# Designing a minibinder against a Sphingomonas DUF4303 protein

The target was a DUF4303 domain-containing protein from Sphingomonas.

Target sequence: MDWDAIENELIQDVRQAFDHLQILTVHEQLYALCLSVSENGMGIGLNANTDSFLNQKLSEERAIEEITLQDESYFRWSSAEWRFEGVGDEFFQTLNNALTEVLLRGEQQEPSFEKLIDAMIEALRHLRDARGHALKGVTLFVTITDSDEAEAIENRSAADLNAPDVAQAFISRFG

Starting minibinder sequence: EIIEFNKVILIVDGEEYEFENVEMEIEGEEVTFTDEELNELYEEMFESGRLVYVEFEVKEDGEMVLTLEAEEN

Folding the sequences together gives this model.
Amino acid sequence: MDWDAIENELIQDVRQAFDHLQILTVHEQLYALCLSVSENGMGIGLNANTDSFLNQKLSEERAIEEITLQDESYFRWSSAEWRFEGVGDEFFQTLNNALTEVLLRGEQQEPSFEKLIDAMIEALRHLRDARGHALKGVTLFVTITDSDEAEAIENRSAADLNAPDVAQAFISRFG
Amino acid sequence: EIIEFNKVILIVDGEEYEFENVEMEIEGEEVTFTDEELNELYEEMFESGRLVYVEFEVKEDGEMVLTLEAEEN
């Protein structure tokens, strides 16, 4: 498996998906963008949320019941609750097919998951370098779907990808 | 959702193209411009990965301007 080729493909896929997202959100303000992958290393996707969607979601929840600060943090930072869960999936199709093929062969690649996570972090770092103006005020991180290790990866990636004060606020999001 | 722009500016290889009174329709993740020429250029830029800049501005007089720039070859 050629990890340089995988990282380069991911960099391009993320850039294309993000540029697509910018058009979709032209009237909105992004505050969060993350890459997700399943625990078995498949299904890389780009996820994002906007201030207006979050505020509408919180308003709807408050109409039903009181919302704690912890509830607000959950809606703010859980990509499963966001406006965009898996935006621009077509751009990740080639890479995701390749990753699925590796899994179907049953090849064990013991360091490969950590290398995949590192490649996803590097792809977001490259995106911030290339589109820094559009990502001003946007928190970036990497997550794992359906994993007890998600918070650890989210925190590590946020520390790598954001200014220290943004990273600290994110890392302390649950108190 | 339909978004109306007074002007859409497309910058390709340093050349500026302007389109006036344009509607952009968003349905799910599908984006379509009502101006056929703009829509064809947008699709080509987008599919080729050359779209590198997106800016939306509401000017002081209320003019809504979308600017798209393609990466130079």
């Amino acid at each position: 498996m050629d990890w340089d080729a995988i990282e380069n493909e991911l960099i391009q896929d993320v850039r294309q998906a993000f540029d697509h997202l910018q058009i979709l959100t032209v009237h909105e303000q992004l505050y969060a963008l993350c890459l997700s992958v399943s625990e078995n290393g498949m299904g890389i996707g780009l996820n994002a949320n906007t201030d207006s969607f979050l505020n509408q979601k919180l308003s709807e929840e408050r109409a039903i019941e009181e919302i704690t600060l912890q509830d607000e943090s959950y809606f703010r930072w859980s990509s499963a609750e966001w406006r965009f869960e898996g935006v621009g999936d077509e751009f990740f199709q080639t890479l995701n097919n390749a990753l699925t093929e590796v899994l179907l062969r049953g090849e064990q690649q013991e360091p490969s998951f950590e290398k995949l996570i590192d490649a996803m972090i590097e792809a977001l770092r490259h995106l911030r370098d290339a589109r820094g103006h559009a990502l001003k005020g946007v928190t970036l991180f990497v997550t794992i779907t359906d994993s007890d290790e998600a918070e650890a990866i989210e925190n590590r990636s946020a520390a790598d990808l954001n200014a220290p004060d943004v990273a600290q606020a994110f890392i302390s999001r649950f108190g | 959702e339909i978004i109306e722009f007074n002007k859409v500016i497309l910058i390709v290889d340093g050349e500026e193209y302007e389109f006036e009174n344009v509607e952009m329709e968003i349905e799910g993740e599908e984006v379509t411009f009502t101006d056929e020429e703009l829509n064809e250029l947008y699709e080509e830029m987008f599919e080729s990965g050359r779209l590198v800049y997106v800016e939306f501005e509401v000017k002081e007089d209320g003019e809504m301007v979308l600017t798209l720039e393609a990466e130079e070859n």

All structures and binding effects described here were inferred by computation, not observed in experiments.

## The loop and helix facing target H20

The first variant carried E29D, in a binder loop, and its predicted affinity was lower than that of the starting design. E29 had hydrogen-bonded to target H20 through both backbone and side chain, packed against target L24 and V87, and hydrogen-bonded to the backbone of target G88. Of these interactions, D29 kept only the backbone bond to H20, while its negative charge still lay near target E90. Aspartate is one methylene shorter than glutamate, so it probably could not reach the same partners. The starting design remained the current lead.

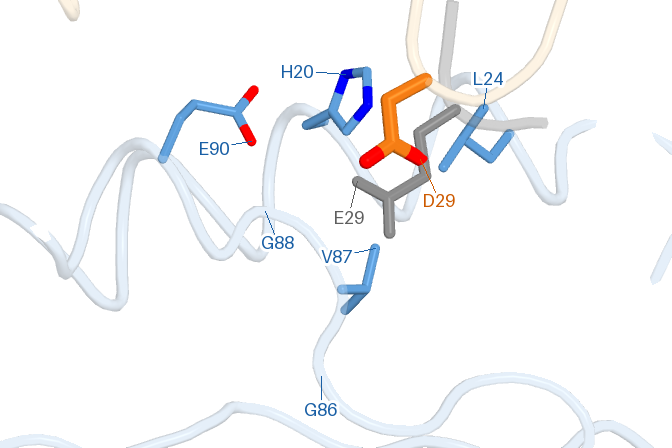
E29D near target H20, L24, V87 and G88, with the old side chain in gray, the new one in orange and target residues in blue. The close-ups each come from a single predicted structure, whose polar contacts are dashed; the discussion ignores those that don't recur across predictions.

F46Y, in the binder's helix, was predicted to be neutral. Tyrosine preserved the phenylalanine's packing against target H20 and F91 and added a hydrogen bond to target E90, while binder L51 gained contact with target D19 and I23. A new hydrogen bond may only replace one that was previously made with water, which could explain the lack of benefit. The substitution was not kept.

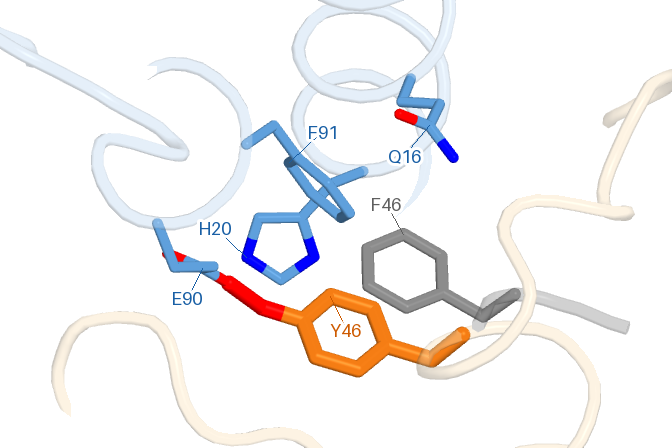
F46Y beside target Q16, H20, E90 and F91.

F46R was predicted to be tolerated, with no clear gain. Arginine also packed against target H20 and F91, and it added a hydrogen bond to H20 and a salt bridge to target E90. Its long chain and flat guanidinium group can lie against rings, so it may have stood in for phenylalanine. The current lead was unchanged.

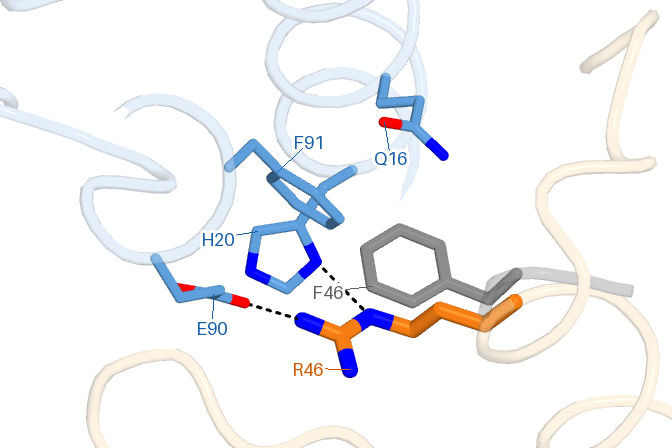
F46R beside target Q16, H20, E90 and F91.

## Helix and strand positions around target D19 to V26

With M45I and V54L together, the modelled interface improved. Helix position 45 had no persistent contact with the target before or after, whereas strand position 54 packed against target Q22 and I23 as either valine or leucine. Binder L51 gained packing against target D19, and binder V52 lost its backbone hydrogen bond to target R131. The longer leucine may have fitted the target helix more closely, but the two substitutions were not tested separately. This variant became the current lead.

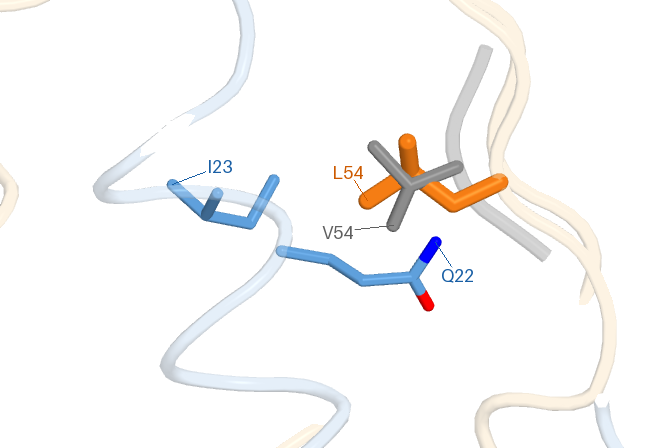
V54L against target Q22 and I23.

The combination of F46I, G49Q and L51I was disfavored by the calculation. In the current lead, F46 packed against target D19, H20 and F91 and made a backbone hydrogen bond to target Q16, but isoleucine only grazed these residues. In the following binder loop, Q49 gained packing against target Q12 and Q16 and a hydrogen bond to Q16. I51 behaved like leucine, packing against D19 and bonding to target R131 through its backbone. The shorter reach at position 46 was the likeliest cost, although it was not isolated, and the variant was dropped.

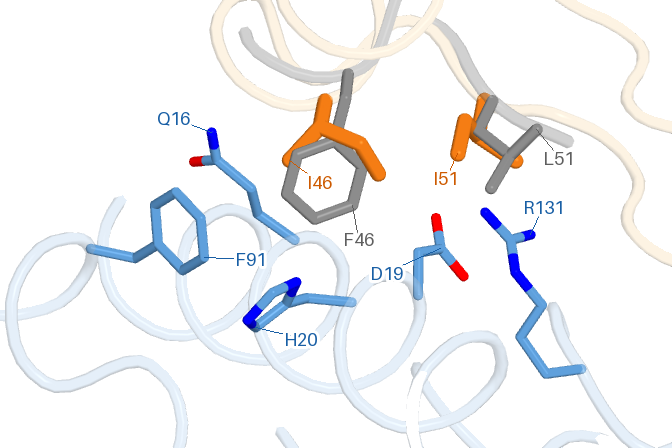
F46I and L51I with target Q16, D19, H20, F91 and R131.

Predicted affinity was far lower with F5E and G28F. Binder F5, on the first strand, had packed against target V26, and loop residue G28 had lain at the edge of contact with target L24. The variant could not be placed on the target with confidence, so its contacts could not be read. A charge beside a nonpolar patch could have been responsible, as could a bulky ring in place of a flexible glycine. Neither substitution was kept.

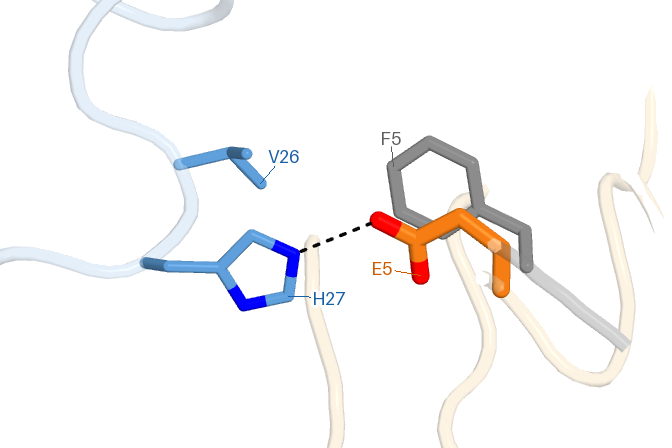
F5E near target V26 and H27.

F46L, V52W and F56V were together predicted to be deleterious. Leucine at 46 held none of the phenylalanine's contacts. On the binder strand, W52 packed against target D19 and I23 and hydrogen-bonded to D19, while V56 still packed against target V26, as F56 had. Binder L51 exchanged its contacts with target D19 and R131 for packing against R15 and Q16, and binder M24 reached target V26. The tryptophan may have shifted the binder, but position 46 had again lost its packing, so the cause was uncertain. The current lead stayed in place.

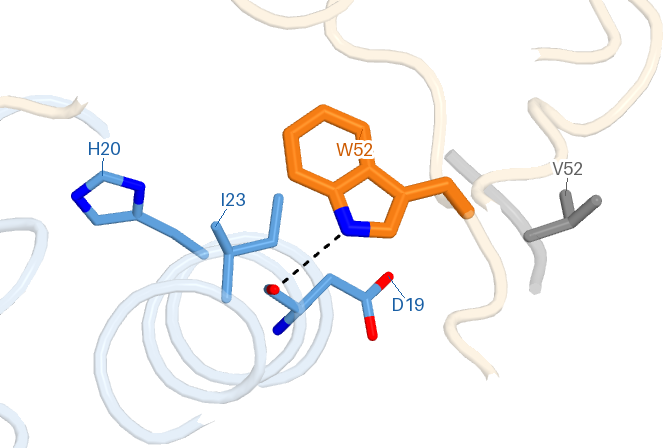
V52W near target D19, H20 and I23, with the old binder laid onto the new pose.

## The H20 site and its periphery

The modelled interface deteriorated with E29L, S48A and V52A. Leucine at 29 packed only against target H20, giving up the hydrogen bonds to H20 and G88 and the packing against target L24 and V87. Helix position 48 stayed clear of the target, and position 52 remained marginal to target R131. Binder L54 gained contact with target V26. The most plausible cause was the loss of the long, polar side chain at 29, and the variant was set aside.

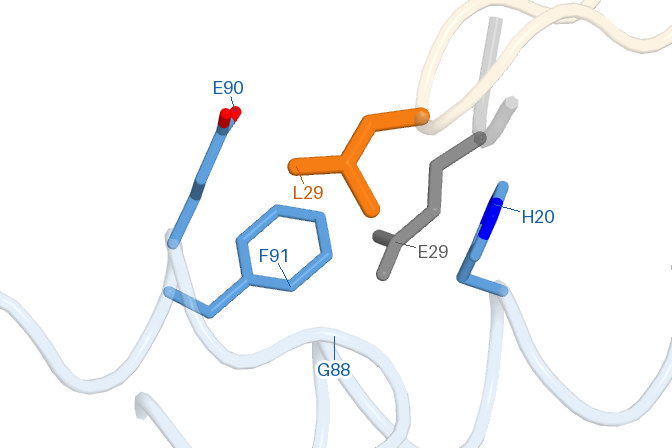
E29L near target H20, G88, E90 and F91, with the old binder laid onto the new pose.

V58A was predicted to be neutral. Neither valine nor alanine made lasting contact with the target from this strand position, so trimming the side chain apparently cost little. The current lead kept its valine.

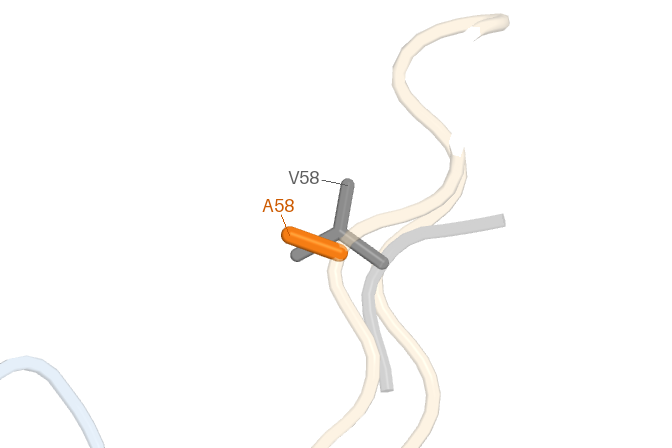
V58A, with no target residue close enough to be drawn.

E29M with L51M was predicted to be severely damaging. E29 had engaged target H20, L24, V87 and G88, while L51 had packed against target D19 and bonded to R131 through its backbone. No reliable binding arrangement emerged for the variant. Methionine has roughly the reach of glutamate but is a poor hydrogen-bond acceptor, which suggested that length alone was insufficient at 29. L51M may also have contributed, and both were discarded.

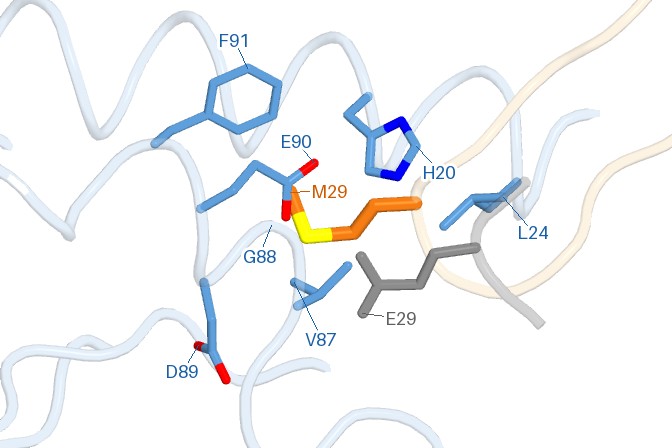
E29M near target H20, L24, V87 and G88, with the variant laid onto the earlier design's pose.

F46Y was then tried in the current lead, which contained I45 and L54, and predicted affinity was lower. As before, tyrosine packed against target H20 and F91 and hydrogen-bonded to E90. In this background, however, it gave up the phenylalanine's packing against target D19 and backbone bond to Q16. Binder E29 also lost its packing against H20, and binder E1 came near the like-charged target E28. The same substitution could thus be neutral in one design and costly in another, perhaps because F46 now had more contacts to lose. F46 was retained.

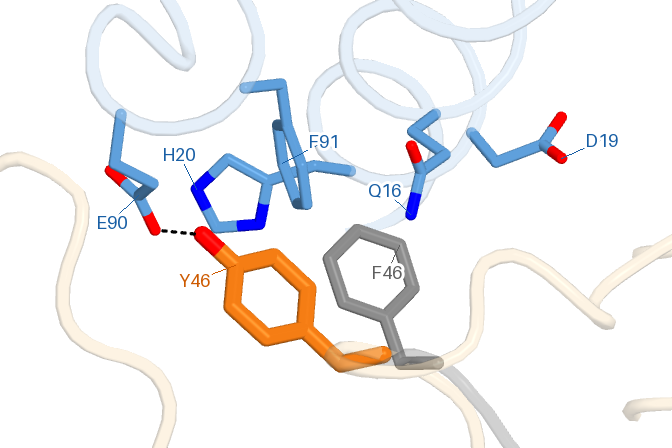
F46Y among target Q16, D19, H20, E90 and F91.

The calculation disfavored E29Q combined with L54G. Glutamine retained much of the glutamate's role, including the backbone bond to target H20, packing against target L24 and V87, and the bond to the G88 backbone. It also reached the backbone of target G86 and removed the like-charge pairing with E90, although it lost its side-chain interactions with H20. Glycine at 54 gave up the packing against target Q22 and I23. Elsewhere, binder G49 and L51 gained contact with target Q16, while binder F46 lost D19 and L51 lost R131. Glycine offers no side chain and tends to destabilize strands, so L54G may have masked an acceptable E29Q. Neither was carried forward.

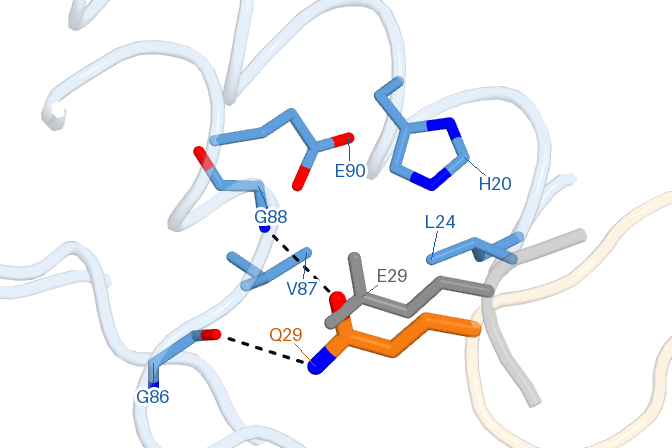
E29Q near target H20, L24, G86, V87, G88 and E90.

## The binder strands over target I23, L24 and V26

M24L, on a binder strand, was predicted to be beneficial. Both side chains packed against target I23. Binder V31 gained packing against target L24 and binder F46 against target Q16, while binder L51 lost its contact with target D19. Leucine is branched and less flexible than methionine, and it may have seated this nonpolar patch more snugly. Because the substitution was made alone, the gain could be assigned to it, and the variant became the current lead.

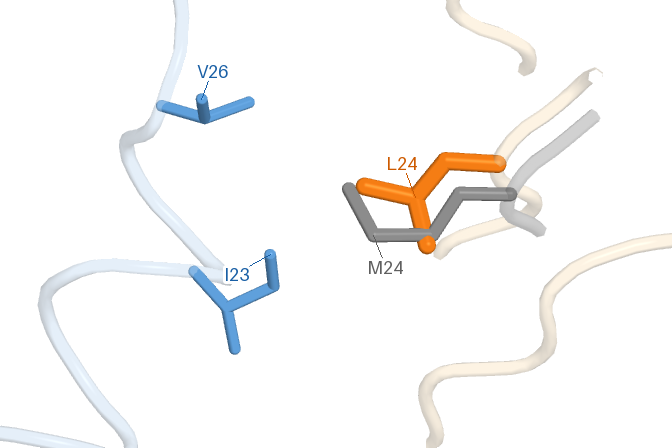
M24L beside target I23 and V26.

D13N, V52T and F56A were together favored by the calculation. Loop position 13 remained away from the target. T52 made a backbone hydrogen bond to target R131, which V52 had only skirted in the current lead. A56 kept the packing against target V26 but lost the phenylalanine's contact with target H27. Binder L54 gained packing against target D19 and a backbone bond to Q22, and binder V58 reached target V26. In exchange, binder F5 lost that valine, and binder E29 lost its side-chain bond and packing with target H20. Removing the large ring may have let the strand settle closer to the target, although no single substitution could be credited. All three entered the current lead.

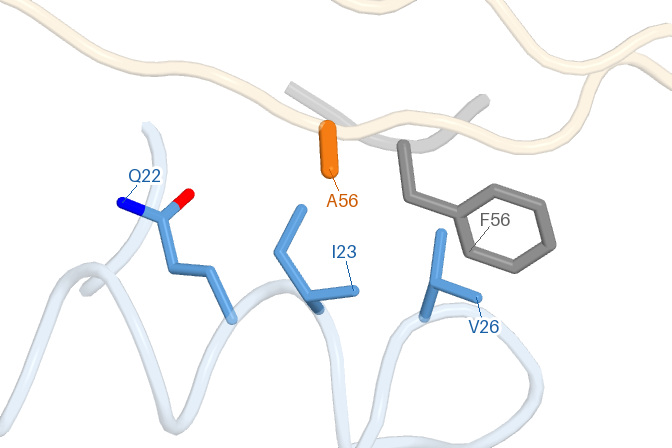
F56A near target Q22, I23 and V26, with the old binder laid onto the new pose.

With I26V and F46Y, the modelled interface deteriorated. Binder I26 had packed against target L24, which the shorter valine hardly reached. Y46 kept target F91 and hydrogen-bonded to the backbone of target Q16, but lost the packing against D19 and H20. Binder A56 gained contact with target Q22. Both substituted positions had lost packing, so either could have been responsible, and the variant was not kept.

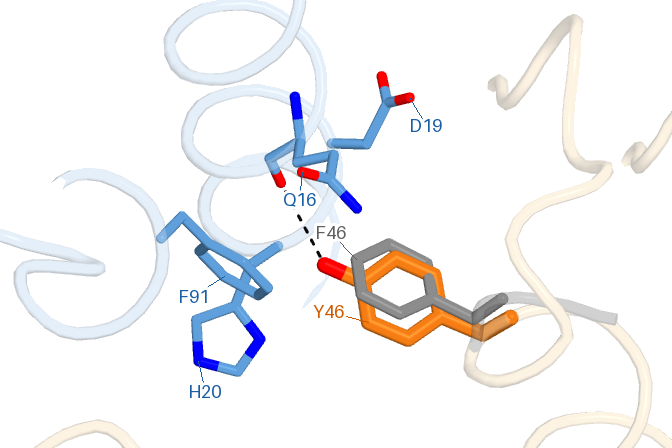
F46Y with target Q16, D19, H20 and F91.

## The resulting interface

The best design overall carried D13N, M24L, M45I, V52T, V54L and F56A. Its predicted affinity was far higher than that of the starting design, and its interface was modelled with confidence.

Final minibinder sequence: EIIEFNKVILIVNGEEYEFENVELEIEGEEVTFTDEELNELYEEIFESGRLTYLEAEVKEDGEMVLTLEAEEN

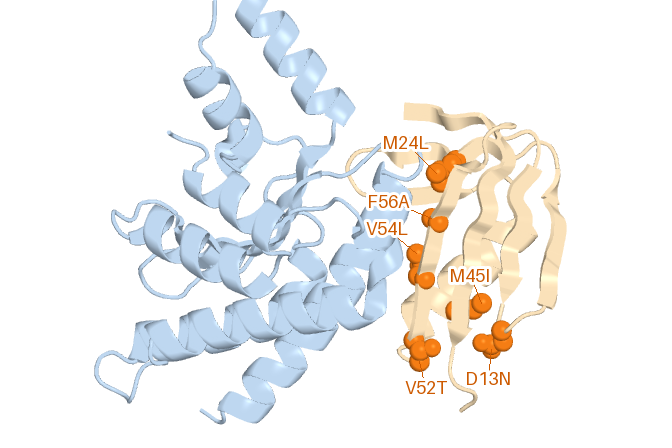
The whole final complex, with the target in pale blue, the binder in pale orange and side chains that differ from the start as orange spheres.

The predictions favored nonpolar coverage of the target helix from D19 to L24 and of the loop that follows. Binder L24, I26, V31 and Y42 covered target I23 and L24, with leucine preferred to methionine at binder position 24. Binder A56, V58 and M64 met target V26, so a large ring at 56 was not required. Binder L54 lay against target D19 and Q22. At the edges, the backbone of binder T52 bonded to target R131, binder I3 packed against target H27, and binder E1 formed a salt bridge with target R83.

Around target H20, the calculation favored a long, polar side chain at binder position 29, able to pack against target L24 and V87 and bond to the G88 backbone. Glutamate served best, and glutamine was left unresolved. Position 46 appeared to need a large side chain with a flat group against target H20 and F91. Phenylalanine was the safest choice, and reaching target E90 with tyrosine or arginine brought no predicted gain.

The predictions argued against shortening position 29 to aspartate and against tyrosine at 46 in the improved designs. With less certainty, since they were tried only in combinations, they also argued against nonpolar residues at 29, isoleucine or leucine at 46, valine at 26, glycine at 54, and the pairing of F5E with G28F.